Scientist: The surface this binder covers spans several strands and the loops and helices around them. It belongs to the pyridoxamine 5'-phosphate oxidase N-terminal domain-containing protein of Giardia intestinalis.

The target sequence is: MVDPKLIELNEGAKHIATIAYLNEKGYPDSEPTTVLYTKTLDRLVTAVNKNSAKVKAVTNNPMFTFKIGQPFGDSALVMAKARIIPQGQEPQAFADVWCDQISKYFKGGASDPDMVLLVAEIEDVAWRLKN

The starting minibinder, 94 residues long, is: SPPLTSREVDRKQNALIALDLIEELLKDIDEVEEEIEENGSSSSSSAAANLAALAAIRVKLKEMGREIKREGRVRDFEAIPVLLDMINQIAASV

In silico complex, binder last:
């Protein structure tokens, strides 16, 4: 079960987090991503292009993190293993996350053939909560 | 022409994410400004300082948005979440 505090922090950050992963050279790499919750799987996911660097990286080494929250306020480091769900599988999970925010990234709609879900199989969370 | 590289895919999507976040922050600023005005304290010194800070953040966000649209890339994505944090701190003080 995803901790409700992660969902709260993510909403406060407008569902934008930093994803970090090991790139093809074996160095840490990071970039912004939209983090969404799908109740069908009870998981945090990011809807991304199947040809993106992050998908290629986690296919090679599934370790990654989401840094969720405020840079100088409450935040969490989510440490996870990636599971990729291709378009056509788990259609209710795709429907759960489809919204105005991500519709701008995928012109083919909720069934865009380039869209995949990168699922966070959470292994640990390091919290930074003031007070 | 060749398909986009993974770096070009990421750059394009990162720019769209940044523009979307900027748009959301501009809406948040509008909402916080309205709350300050509706509380009937818009003439106080703290309200004036908050409105001035929000105006400065709005100018910065619009400048960043224009730069991203012009260049097709985001140079300093990390500045945007910092500005969100500043907006949230002002909102909490209202």
């Amino acid at each position: 079960m995803v901790d409700p505090k992660l969902i709260e922090l993510n909403e406060g950050a407008k569902h934008i987090a930093t994803i970090a992963y090991l790139n093809e050279k074996g160095y840490p790499d990071s970039e912004p991503t939209t983090v969404l919750y799908t109740k069908t799987l009870d998981r945090l996911v990011t809807a991304v292009n199947k040809n993106s660097a992050k998908v290629k990286a986690v296919t090679n080494n599934p370790m990654f993190t989401f840094k969720i929250g405020q840079p100088f306020g409450d935040s969490a480091l989510v440490m996870a293993k990636a599971r990729i769900i291709p378009q056509g599988q788990e259609p209710q999970a795709f429907a759960d996350v489809w919204c105005d925010q991500i519709s701008k990234y995928f012109k083919g709609g909720a069934s865009d053939p380039d869209m995949v879900l990168l699922v966070a199989e959470i292994e640990d969370v390091a919290w930074r909560l003031k007070n | 022409s060749p398909p986009l590289t993974s770096r070009e895919v990421d750059r394009k999507q990162n720019a769209l994410i940044a523009l979307d976040l900027i748009e959301e922050l501009l809406k948040d600023i509008d909402e916080v400004e309205e709350e300050i005005e509706e509380n009937g304290s818009s003439s106080s010194s703290s309200a004036a300082a908050n409105l001035a800070a929000l105006a400065a953040i709005r100018v910065k966000l619009k400048e960043m948005g224009r730069e991203i649209k012009r260049e097709g890339r985001v140079r300093d994505f990390e500045a945007i979440p910092v500005l969100l944090d500043m907006i949230n701190q002002i909102a909490a003080s209202v």

How do they meet?

Colleague: Binder helix 1 runs from the target's Asn49 and Ser52, across Pro32, Ile16 and Tyr105, to Lys104 and Lys14. Helix 3 covers the target loop from Gln70 to Phe72. Every structure and outcome here is computed, and none is confirmed by experiment.

Scientist: With L21Y, would you call the mutant a stronger or weaker binder?

Colleague: Stronger, by prediction, so it becomes the working design. On helix 1, tyrosine lies against the target's Lys14 and Ile16, just as leucine does. Elsewhere, binder Ser6 meets target Ser52, and binder Gln13 and Asn14 gain hydrogen bonds to the target's Ala47 backbone and Glu31, while binder Leu84 loses its contacts. The benefit may come from a shift in how the binder sits.

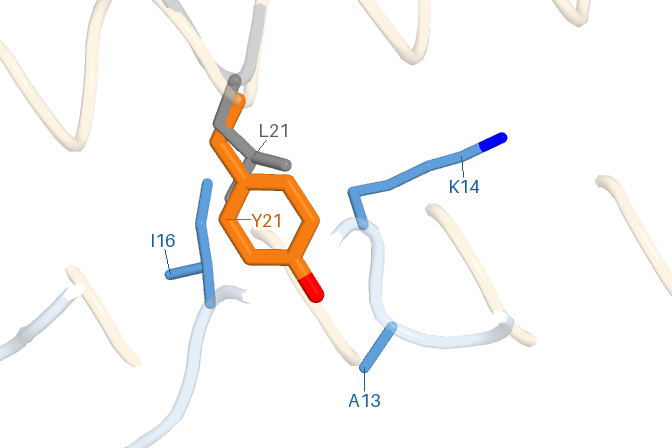
L21Y is shown with the old side chain in gray, the new one in orange, and target Ala13, Lys14 and Ile16 in blue. Dashes in these pictures mark polar contacts in a single prediction; the text counts only contacts that most of the models share.

Scientist: Is Q89E a gain-of-affinity mutation?

Colleague: No, predicted affinity is about the same, and Gln89 stays. Neither the amide nor the acid makes lasting contact with the target from this spot on helix 3.

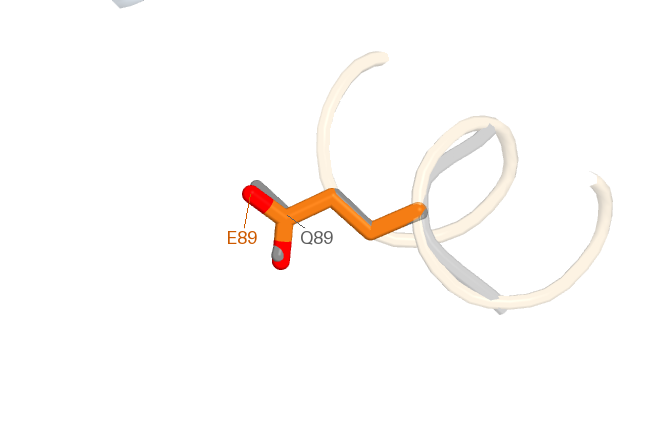
Q89E is shown with no target residue near enough to draw.

Scientist: V9I: good idea or bad idea for binding?

Colleague: Good idea; modelled affinity rises, and it is kept. Valine, early in helix 1, rests on the target's Asn49 and Ser52. Isoleucine holds both and also reaches Asn51, so its extra carbon probably fills a little spare room. The bond from binder Asn14 to target Glu31 disappears.

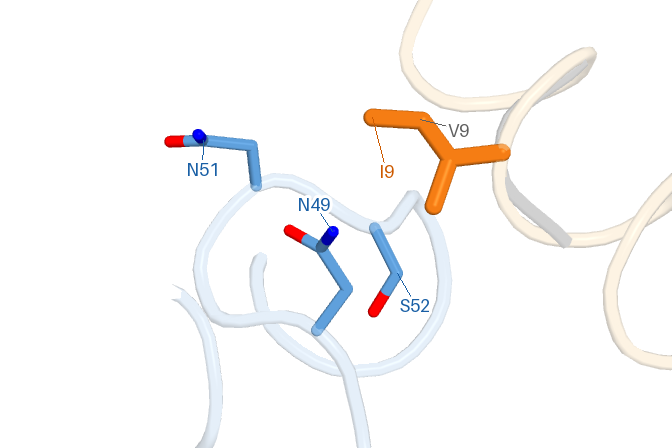
V9I is shown beside target Asn49, Asn51 and Ser52.

Scientist: Would I9Y make the binder stronger or weaker?

Colleague: Weaker in the prediction, so Ile9 stays. Tyrosine touches the same target residues, and binder Asn14 regains its bond to target Glu31, so the contacts don't explain the loss. The ring may be too bulky to sit comfortably.

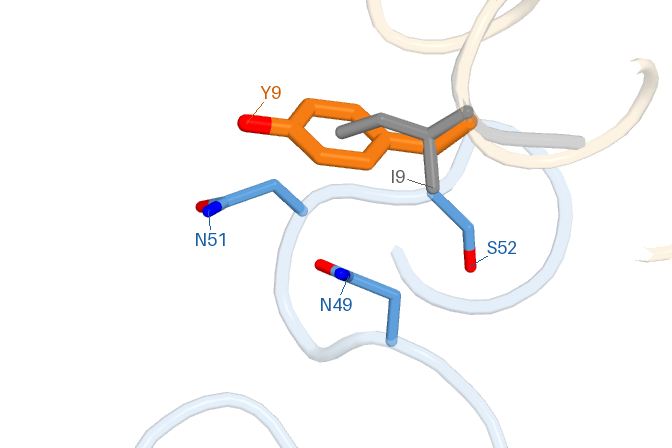
I9Y is shown beside target Asn49, Asn51 and Ser52.

Scientist: Does D85E gain affinity?

Colleague: No, computed affinity is essentially unchanged, and Asp85 remains. On helix 3, aspartate leans on target Phe72. The longer glutamate also reaches Gln70 and Pro71 and hydrogen-bonds to the backbone of Phe72 and Gly73. Added contacts need not mean a better design.

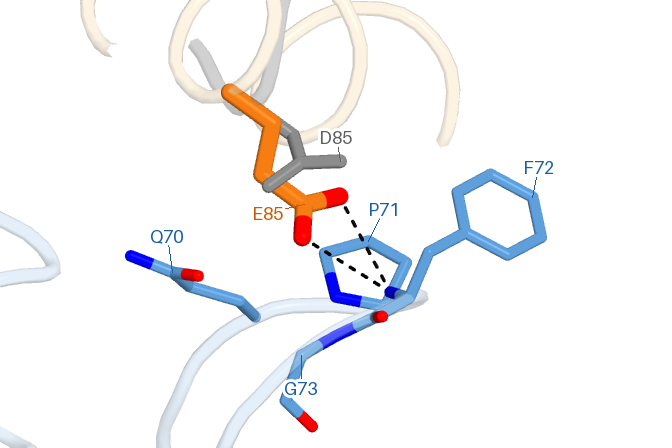
D85E is shown at the target loop of Gln70, Pro71, Phe72 and Gly73.

Scientist: Is E24M/Q89E a good or bad idea?

Colleague: Good; predicted affinity rises, and both mutations join the working design. Methionine on helix 1 lies against target Lys14, as glutamate does, and binder Leu84 returns to that lysine. Position 89 still has no stable contact. Since Q89E alone makes no difference in an earlier design, E24M is the likelier cause, perhaps by covering the lysine's hydrocarbon stem.

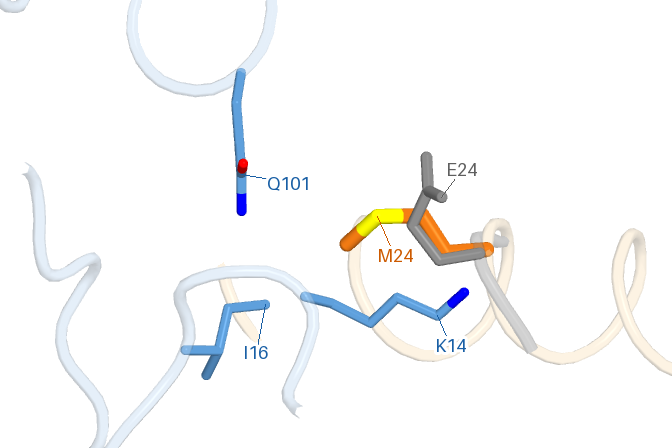
E24M is shown with target Lys14, Ile16 and Gln101.

Scientist: Is the D85S mutant stronger or weaker?

Colleague: Neither; modelled binding is comparable, so Asp85 stays. In the current design, aspartate touches target Gln70 and bonds to the Phe72 backbone. Serine only grazes Gln70 and Pro71, while binder Asn88 picks up a hydrogen bond to target Gln70. With longer and shorter side chains both tolerated, position 85 seems undemanding.

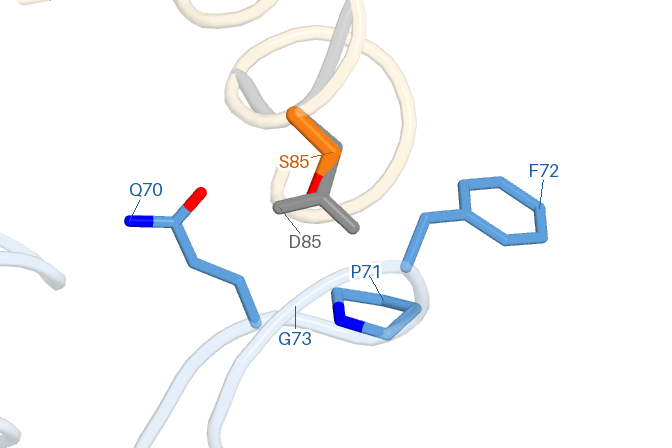
D85S is shown near target Gln70, Pro71, Phe72 and Gly73.

Scientist: Does R7K/N88F improve affinity?

Colleague: No, it reduces predicted affinity, and both are dropped. Before and after, position 7 on helix 1 only brushes target Ala53, and position 88 on helix 3 hardly reaches target Gln70. These contacts don't account for the decline, and neither mutation can be blamed alone.

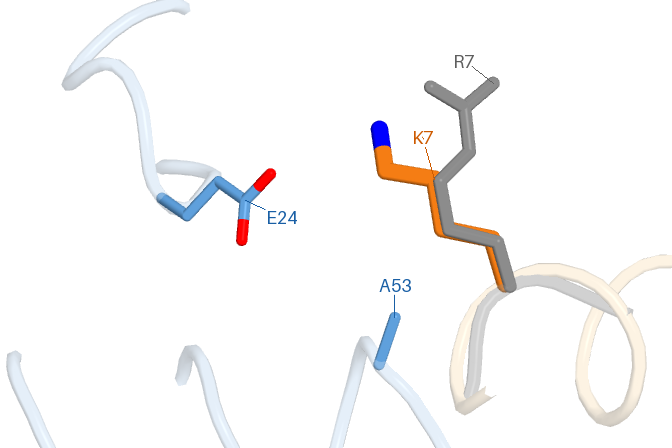
R7K is shown with target Glu24 and Ala53.

Scientist: What about going back with Y21L: good or bad for binding?

Colleague: Neither, really. Computed binding holds steady, and Tyr21 stays. Both residues cover target Lys14 and Ile16. Binder Gln13 loses its bond to target Ala47, while binder Arg7 gains a salt bridge to target Asp29, which may compensate. Tyrosine's earlier advantage apparently depends on the rest of the design.

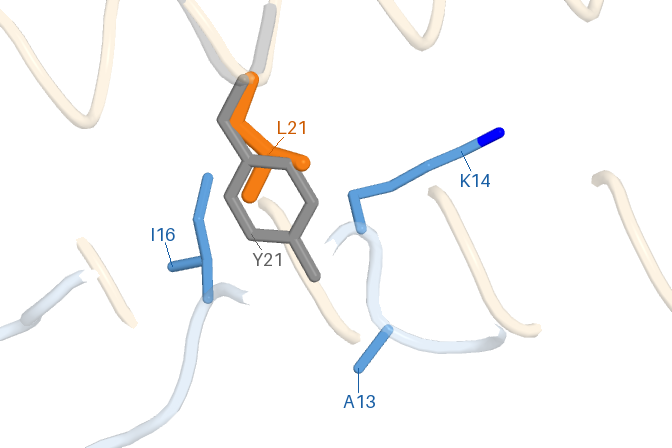
Y21L is shown against target Ala13, Lys14 and Ile16.

Scientist: Would you expect D10V/L16Y to bind more strongly or more weakly?

Colleague: It is predicted to bind more weakly and is set aside. On helix 1, Asp10 sits near the like charge of target Glu31, but it bonds to the backbone of Ala53 and Lys54 and forms a salt bridge with Lys54. Valine gives up those bonds and merely touches Glu31 and Ala53. Position 16, on the same helix, meets target Tyr105 either way. The lost polar bonds are a plausible cause, though the two mutations aren't separated.

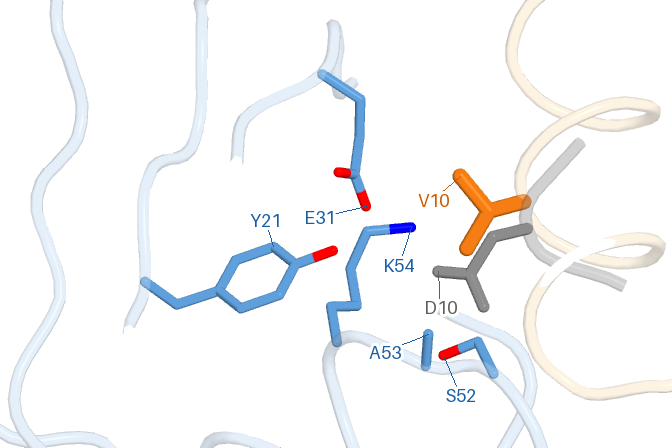
D10V is shown among target Tyr21, Glu31, Ser52, Ala53 and Lys54.

Scientist: Is I17F a gain-of-affinity mutation?

Colleague: No, predicted affinity falls sharply, so Ile17 stays. In the middle of helix 1, isoleucine nestles among the target's Ile16, Pro32, Thr33 and Tyr105. Phenylalanine loses Ile16, although its backbone gains a hydrogen bond to Tyr105. This largely nonpolar patch probably fits a compact, branched side chain much better than a broad ring.

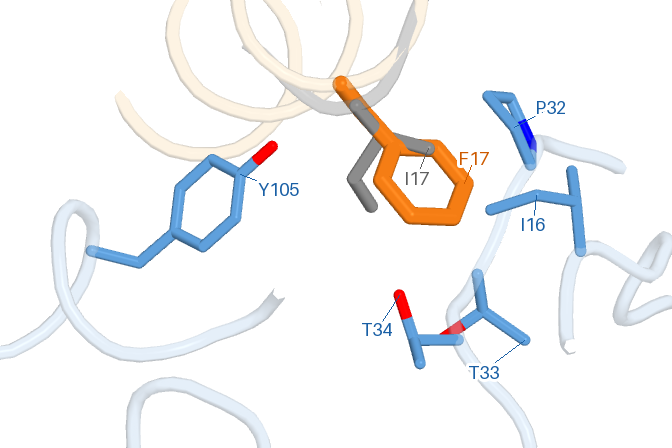
I17F is shown among target Ile16, Pro32, Thr33, Thr34 and Tyr105.

Scientist: L84H: good idea or bad?

Colleague: Good; modelled affinity rises, and this mutant becomes the working design. Leucine on helix 3 touches only target Lys14. Histidine adds Ala13 and Gln70, with a hydrogen bond to the latter, and neighbouring binder Asp85 settles against target Pro71 and Phe72. Binder Asp20 and Val82 lose some packing. A ring that can both pack and bond seems to suit this partly polar site.

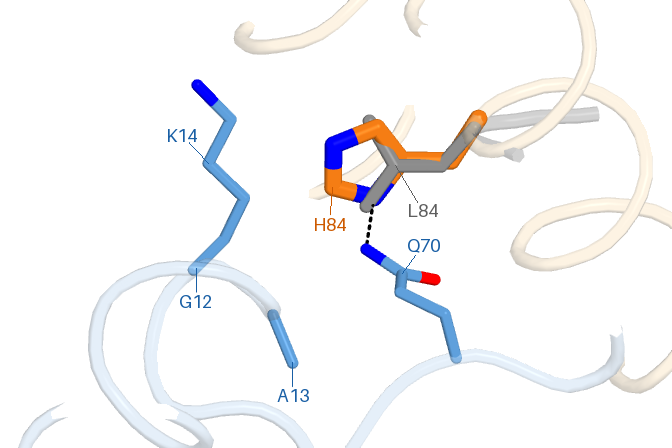
L84H is shown with target Gly12, Ala13, Lys14 and Gln70.

Scientist: Does D10Y/M24E give a stronger or weaker binder?

Colleague: A weaker one, as computed, and neither mutation is kept. Tyrosine touches only target Glu31, losing aspartate's bonds to Ala53 and Lys54. Binder Ser6 also lets go of target Ser52, Ala53 and Lys56, bonding to the Asn51 backbone instead. Position 24 still meets target Lys14. Asp10 again looks important, but removing Met24 may share the blame.

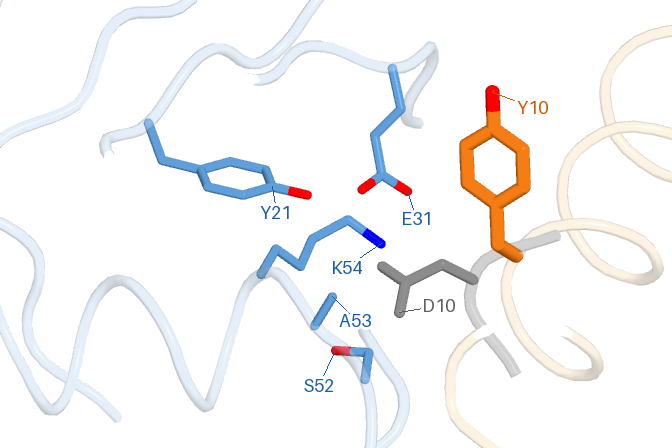
D10Y is shown among target Tyr21, Glu31, Ser52, Ala53 and Lys54.

Scientist: Does F77H raise affinity?

Colleague: No, predicted affinity is about level, and Phe77 remains. From helix 3, phenylalanine covers target Ile16 and Pro32. Histidine keeps Pro32 and trades Ile16 for Ser30 and Glu31, apparently an even exchange. Binder His84 also loses its hydrogen bond to target Gln70, so that bond may not be essential.

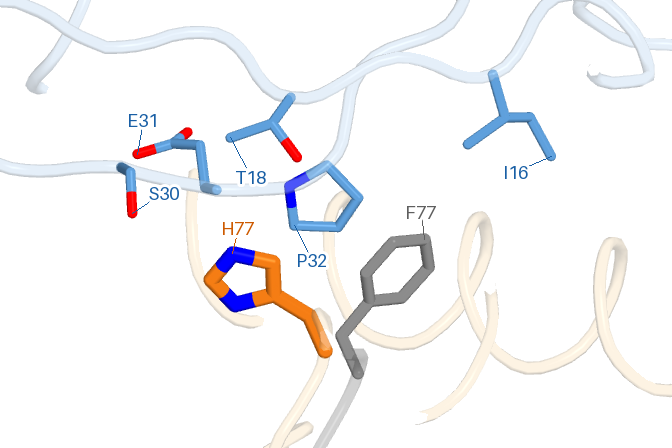
F77H is shown with target Ile16, Thr18, Ser30, Glu31 and Pro32.

Scientist: Is I9L good or bad for binding?

Colleague: Neither; modelled binding holds steady, and Ile9 stays. Leucine reaches the same target residues, Asn49, Asn51 and Ser52. Taken with valine and tyrosine, this suggests that size matters more here than where the side chain branches.

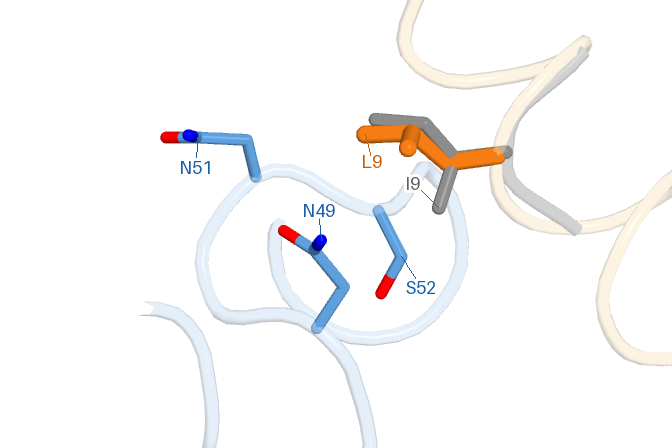
I9L is shown beside target Asn49, Asn51 and Ser52.

Scientist: With D20E, is the binder stronger or weaker?

Colleague: It is predicted to be comparable, so Asp20 stays. Either acid on helix 1 forms a salt bridge with target Lys104. Glutamate also lies along that lysine, but the charge pairing is probably enough.

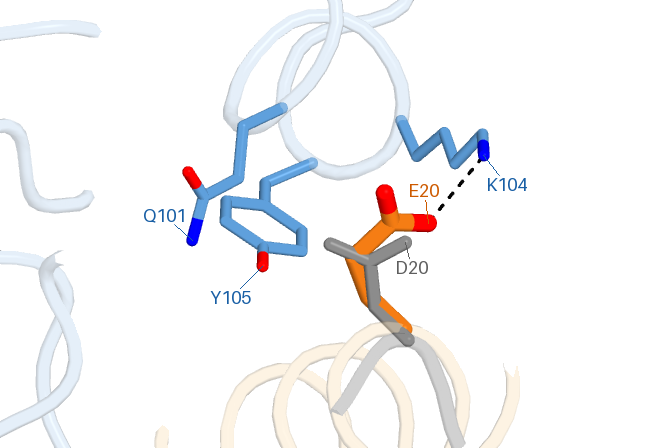
D20E is shown with target Gln101, Lys104 and Tyr105.

Scientist: Which design comes out best overall?

Colleague: The one carrying V9I/L21Y/E24M/L84H/Q89E. It is predicted to bind far better than the starting design, and its interface is modelled with confidence.

Its sequence is: SPPLTSREIDRKQNALIALDYIEMLLKDIDEVEEEIEENGSSSSSSAAANLAALAAIRVKLKEMGREIKREGRVRDFEAIPVLHDMINEIAASV

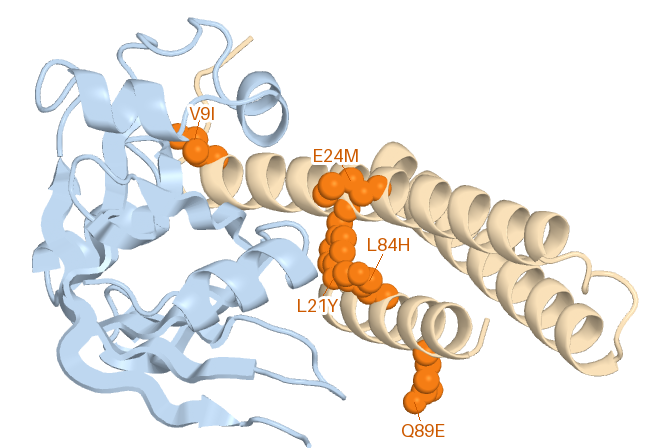
The whole final complex is shown with the target in pale blue, the binder in pale orange, and side chains that differ from the start as orange spheres.

Scientist: So what does this target want from a binder?

Colleague: On helix 1, the predictions favor isoleucine at 17, against the target's Ile16, Pro32, Thr33 and Tyr105, and a medium aliphatic residue, isoleucine or leucine, at 9. They favor keeping Asp10 for its bonds to target Ala53 and Lys54, though that evidence comes from double mutants. Around target Lys14, they favor histidine at binder position 84, probably methionine at 24, and tyrosine at 21, where leucine can do as well depending on context.

They tolerate either acid at 20, opposite target Lys104, histidine at 77, and serine or glutamate at 85. They argue against phenylalanine at 17 above all, and also against tyrosine at 9 and the R7K/N88F pair.